Biochemist: This site mixes acidic and basic side chains with small nonpolar patches, so a binder must cover hydrophobic surface without stranding charges. What are the molecules?

Structural biologist: The target is a HEAT repeat domain-containing protein from Micromonospora, possibly just one domain of it. All structures and binding changes here are computed, not measured.

Target sequence: MRRHDPQAKEDGFHLLLPHAADHIDELIAEFAHERHDHGLRCWLLELIGEARSPQALPVLTEQLHSGDESLRSGAAKGLEQLDIKQARQELWKARASGLID

Starting nanobody: QVQLVESGGGSVQAGGSLRLSCAASGYTSGIADMGWFRQAPGKEREGVAALDTYSGTTYYADSVKGRFTVSLDNAKNTVYLQMNSLKPEDTALYYCAARLAGGELSISPSDFFYWGQGTQVTVSA

Numbering is sequential along each chain. Mutations are always in the nanobody, and each design is compared with the template, the best so far.

Biochemist: Are Gly30 to Asp, Asp33 to Val and Ala101 to Arg together expected to enhance or reduce affinity?

Structural biologist: Expected to reduce it sharply, with no reliable pose. Valine cannot keep Asp33's salt bridge to target Arg35, and arginine may crowd the spot where Ala101 meets target Phe31.

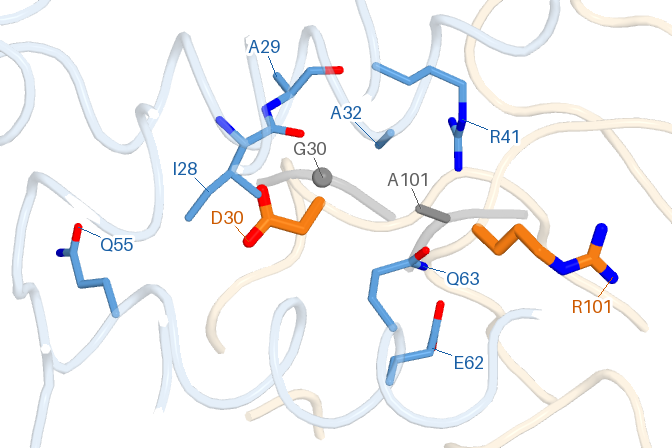
Ala101 to Arg and Gly30 to Asp, overlaid on the template pose near target Ile28 and Glu62, with old side chains gray, new ones orange and target residues blue. The close-ups each come from a single predicted structure, whose polar contacts are dashed; some don't hold up in repeat predictions, and the text doesn't count them.

Biochemist: Should a design with Asp52 to Ala, Arg99 to Gly and Tyr114 to Val keep, gain or lose binding?

Structural biologist: It is predicted to lose heavily, and its placement is uncertain. Removing Arg99 might ease repulsion with target Arg35, but Asp52's salt bridge to that arginine goes too.

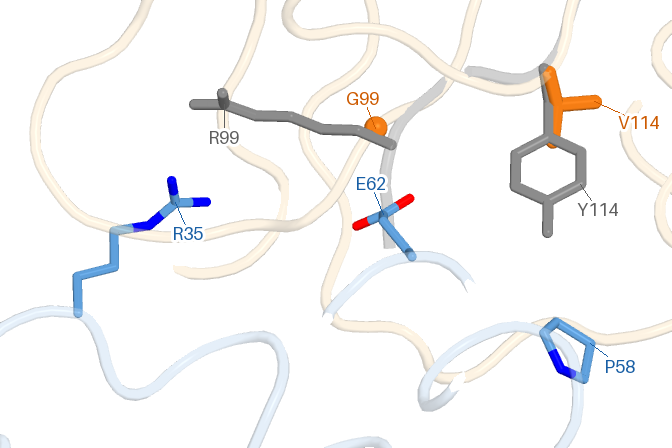
Tyr114 to Val and Arg99 to Gly, overlaid on the template pose near target Arg35, Pro58 and Glu62.

Biochemist: Do Ile31 to Tyr, Tyr54 to Asp and Leu100 to Glu weaken or strengthen the grip?

Structural biologist: They greatly weaken the modelled grip, leaving no dependable pose. Leu100 lies against target Pro58, Val59 and Glu62, where another acid is probably unwelcome, and Tyr54's ring no longer covers target His33.

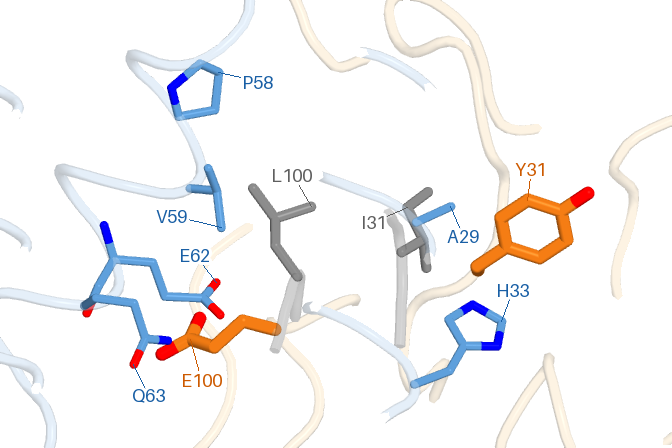
Leu100 to Glu and Ile31 to Tyr, overlaid on the template pose near target His33, Pro58 and Glu62.

Biochemist: Are Ala32 to Thr, Asp33 to Glu and Gly103 to Lys enhancing or reducing?

Structural biologist: Expected to be reducing, with the arrangement unresolved. All three original residues engage target Arg35, the alanine and glycine through backbone hydrogen bonds, so larger side chains may not fit.

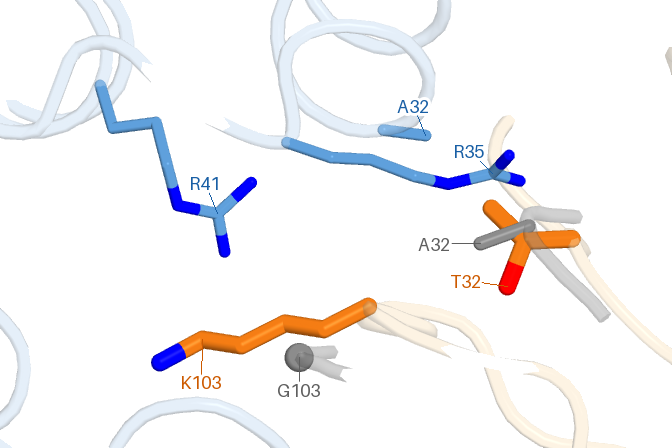
Ala32 to Thr and Gly103 to Lys, with target Ala32, Arg35 and Arg41.

Biochemist: With Ser29 to Tyr and Asp33 to Gln, is binding kept, gained or lost?

Structural biologist: Binding is predicted to drop, and no convincing pose emerges. Ser29 only grazes target Asp25 and Ile28, while neutral glutamine gives up a salt bridge to target Arg35.

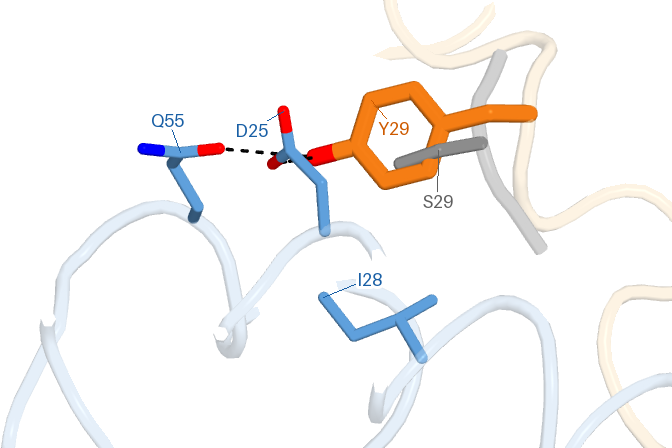
Ser29 to Tyr, with target Asp25, Ile28 and Gln55.

Biochemist: What do Ser29 to Tyr, Glu104 to Pro and Phe113 to Leu do to the grip?

Structural biologist: They strengthen it greatly in the prediction, making this the template. Tyr29 lies against target Asp25 and Ile28 and hydrogen-bonds to target Asp25 and Gln55. Pro104 meets target His36, whereas the glutamate had no lasting partner. Leu113 adds target Thr61 to its neighbours. The credit cannot be divided, though Tyr29's presence here suggests Gln33 hurt the previous design.

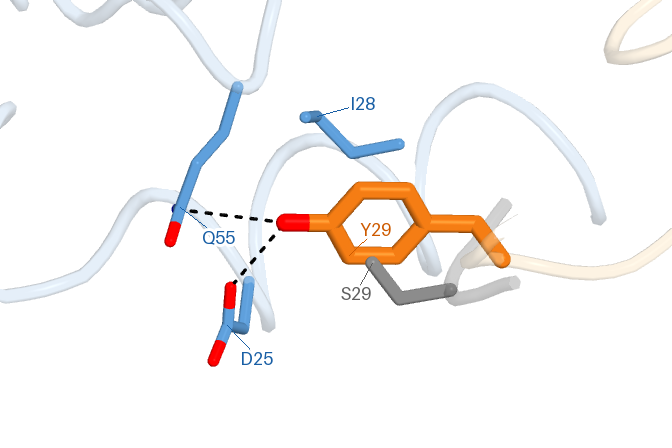
Ser29 to Tyr, beside target Asp25, Ile28 and Gln55.

Biochemist: Do Tyr54 to Arg and Arg99 to Ser raise or lower affinity?

Structural biologist: They are expected to lower it greatly. Ser99 hydrogen-bonds to target Glu62, but Arg54 trades the ring's packing on target Ala32 and His33 for a hydrogen bond to target Ala29's backbone, perhaps a poor exchange.

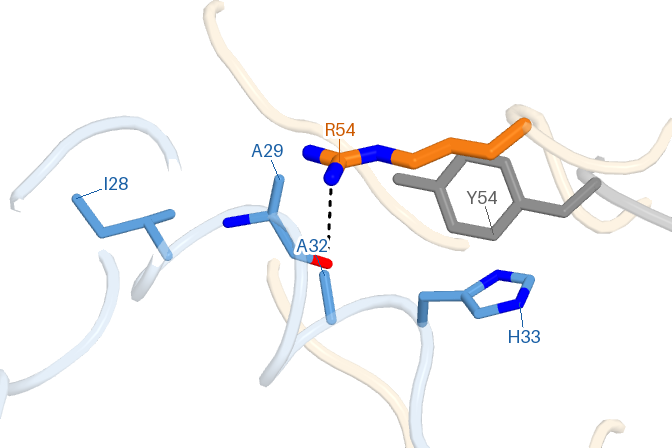
Tyr54 to Arg, with target Ala29, Ala32 and His33.

Biochemist: Would Tyr54 to Ser, Ala101 to Ile and Leu113 to Gln keep, gain or lose binding?

Structural biologist: A large loss is predicted, without a trustworthy pose. Two packing residues become smaller or more polar, and isoleucine may displace the Ala101 backbone from target Arg41, Glu62 and Gln63.

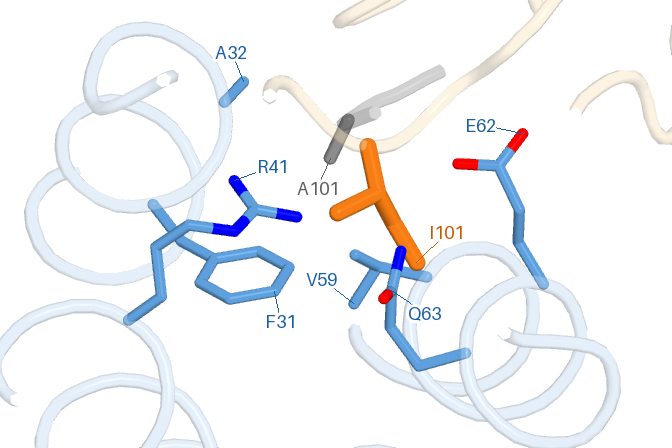
Ala101 to Ile, overlaid on the template pose near target Phe31, Arg41 and Glu62.

Biochemist: Do Tyr54 to Arg and Leu100 to Val loosen or tighten the grip?

Structural biologist: They loosen the computed grip considerably, despite a salt bridge from Arg54 to target Glu30. Position 54 loses target Ala32, the shorter Val100 loses target Pro58, and Pro104 leaves target His36.

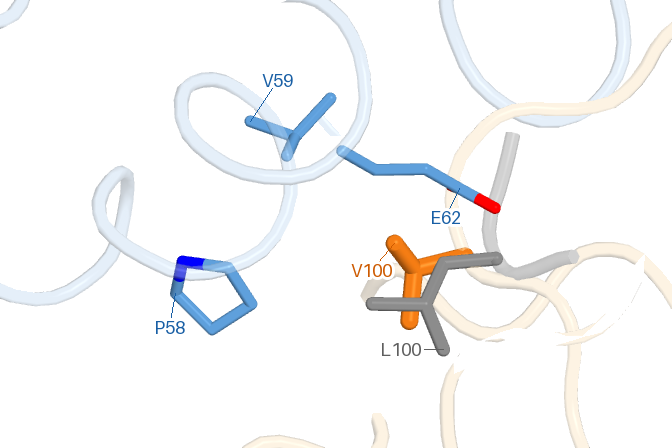
Leu100 to Val, with target Pro58, Val59 and Glu62.

Biochemist: Are Arg99 to Ser and Leu113 to Phe enhancing or reducing?

Structural biologist: Expected to be reducing. Ser99 replaces a repulsion near target Arg35 with a hydrogen bond to target Glu62, while Phe113 misses target Thr61. These contacts do not clearly explain the decline.

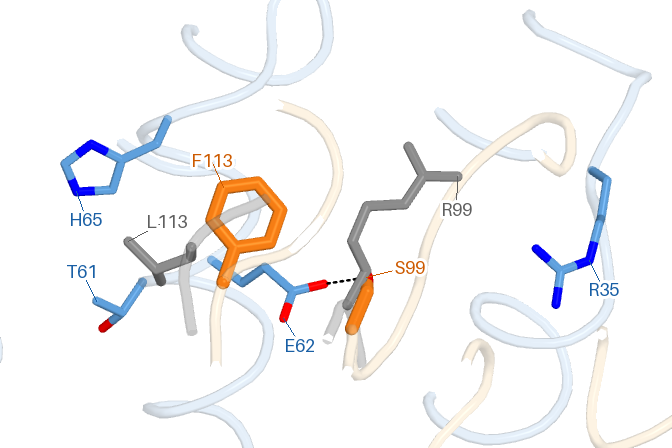
Leu113 to Phe and Arg99 to Ser, with target Arg35, Thr61, Glu62 and His65.

Biochemist: Is binding kept, gained or lost with Tyr54 to Arg, Leu100 to Val and Leu113 to Phe?

Structural biologist: Much is predicted to be lost, as without Phe113. Arg54 again pairs with target Glu30 but leaves target Ala32. Tyr29 also slips off target Ile28, and Pro104 off target His36.

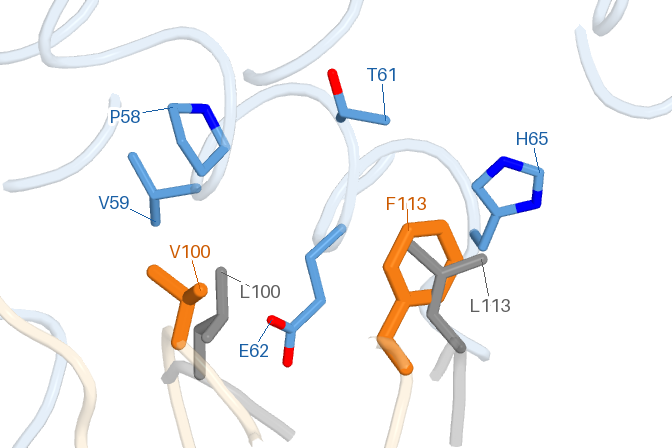
Leu100 to Val and Leu113 to Phe, with target Pro58, Glu62 and His65.

Biochemist: Do Tyr29 to Phe, Asp52 to Glu and Leu100 to Ile weaken or strengthen the grip?

Structural biologist: They weaken it, by prediction. Glu52 and Ile100 preserve their predecessors' contacts, but Phe29 lacks the hydroxyl for hydrogen bonds to target Asp25 and Gln55. That may matter, as may Pro104's departure from target His36.

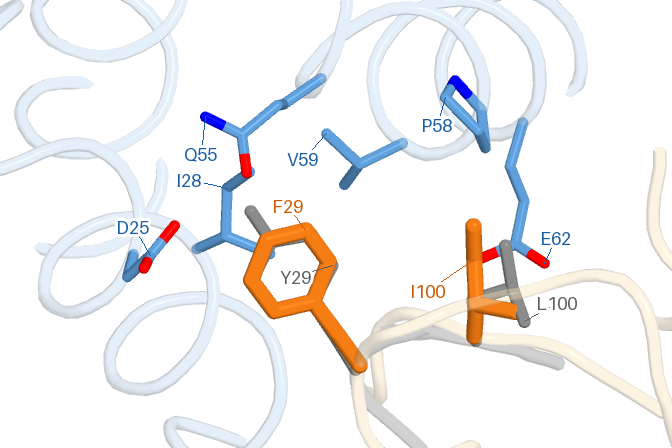
Tyr29 to Phe and Leu100 to Ile, with target Asp25, Gln55 and Pro58.

Biochemist: Do Ile31 to Phe and Leu113 to Phe enhance or reduce affinity?

Structural biologist: They are expected to enhance it, and this becomes the template. Phe113 touches target Thr61, Glu62 and His65, as leucine did, and Tyr114 now rests on target Glu62. The nanobody's Phe31 has no persistent target contact, so the gain is largely unexplained.

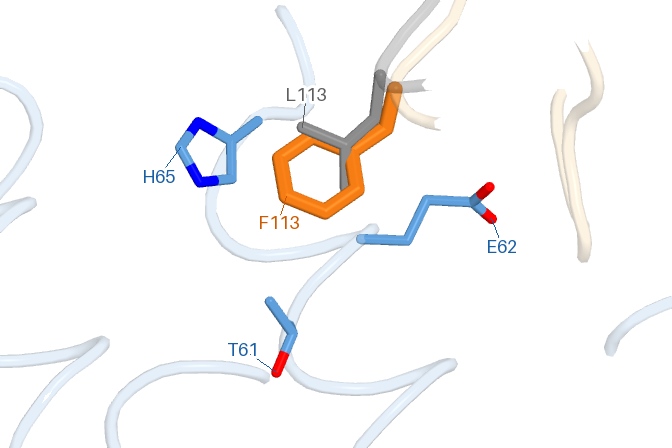
Leu113 to Phe, with target Thr61, Glu62 and His65.

Biochemist: Should Tyr54 to Arg, Leu100 to Val and Ser108 to Asn keep, gain or lose binding?

Structural biologist: They are predicted to lose binding. Arg54 hydrogen-bonds to target His33 but again fails to cover target Ala32. Val100 shifts from target Pro58 to Val59, and Asn108 stays off the interface.

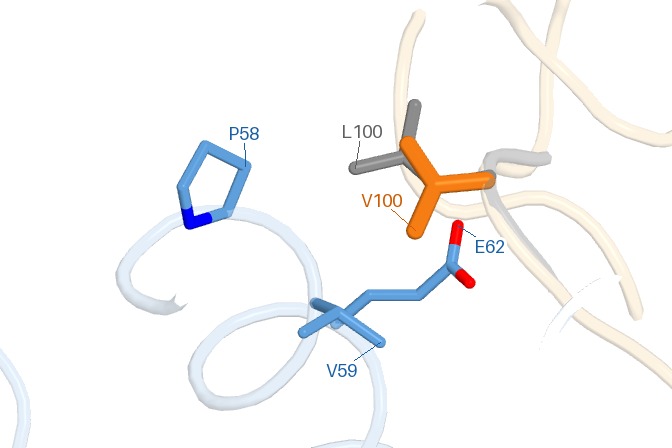
Leu100 to Val, near target Pro58, Val59 and Glu62.

Biochemist: How does the grip respond to Tyr29 to Ser, Arg99 to Thr and Leu100 to Val?

Structural biologist: The modelled grip weakens greatly. Ser29 still reaches target Ile28 and Gln55 but loses target Asp25, plausibly because it is too short. Thr99 merely brushes target Glu62, and Pro104 loses target His36.

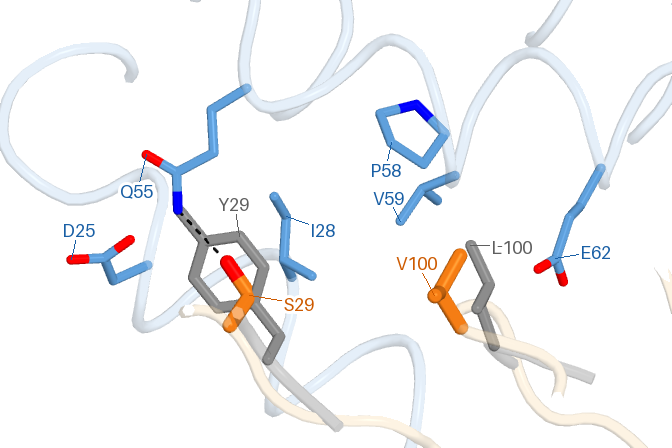
Leu100 to Val and Tyr29 to Ser, with target Asp25, Ile28, Gln55 and Pro58.

Biochemist: Are Arg99 to Ser and Leu100 to Val enhancing or reducing?

Structural biologist: Expected to be neither, so the template stays. Ser99 hydrogen-bonds to target Glu62, and Val100 keeps the backbone bond there, while Tyr114 loses its packing. This tolerance suggests that partner mutations drive much of the loss in earlier Val100 designs.

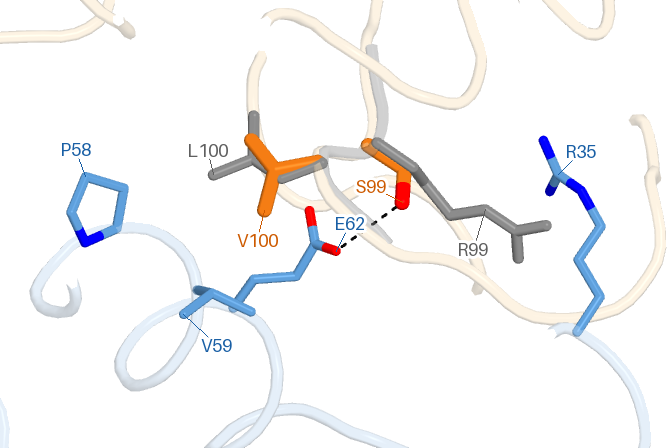
Leu100 to Val and Arg99 to Ser, with target Arg35, Val59 and Glu62.

Biochemist: With Leu100 to Val, Ser108 to Asn and Ser110 to Asp, is binding kept, gained or lost?

Structural biologist: It is predicted to fall. Val100 again swaps target Pro58 for Val59, and neither Asn108 nor Asp110 steadily touches the target, so the contacts leave the cause unclear.

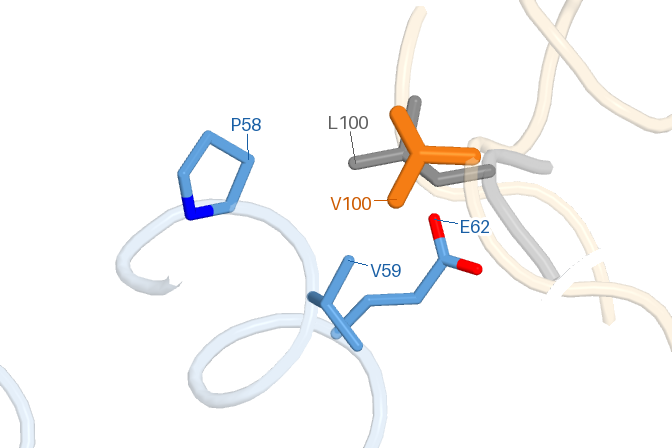
Leu100 to Val, beside target Pro58, Val59 and Glu62.

Biochemist: Which design comes out best overall?

Structural biologist: The one carrying Ser29 to Tyr, Ile31 to Phe and Glu104 to Pro, with Phe113 restored. Its interface is confidently modelled, and its predicted binding far exceeds the start's.

Final nanobody: QVQLVESGGGSVQAGGSLRLSCAASGYTYGFADMGWFRQAPGKEREGVAALDTYSGTTYYADSVKGRFTVSLDNAKNTVYLQMNSLKPEDTALYYCAARLAGGPLSISPSDFFYWGQGTQVTVSA

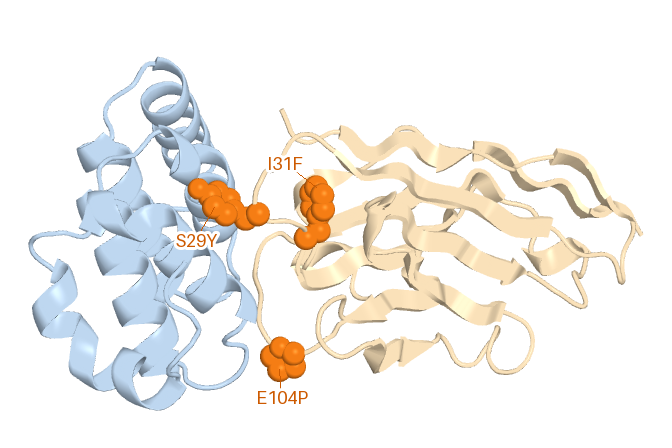
The final complex, with the target pale blue, the nanobody pale orange and side chains differing from the start as orange spheres.

Biochemist: So what does this target want?

Structural biologist: The predictions favor aspartates at nanobody positions 33 and 52 around target Arg35, with small Ala32 and Gly103 offering their backbones. They favor Tyr29 reaching target Asp25 and Ile28, Tyr54 covering target Ala32 and His33, and Pro104 against target His36. Around target Glu62, they favor aliphatic Leu100, compact Ala101 and hydrophobic Phe113, with Tyr114 alongside.

Since mutations come in groups, these preferences are inferences. They argue against neutralizing the aspartates, shrinking Tyr29, replacing Tyr54, charging position 100 or enlarging Ala101. Removing Arg99 brings no predicted gain in these combinations, despite its like-charged neighbour.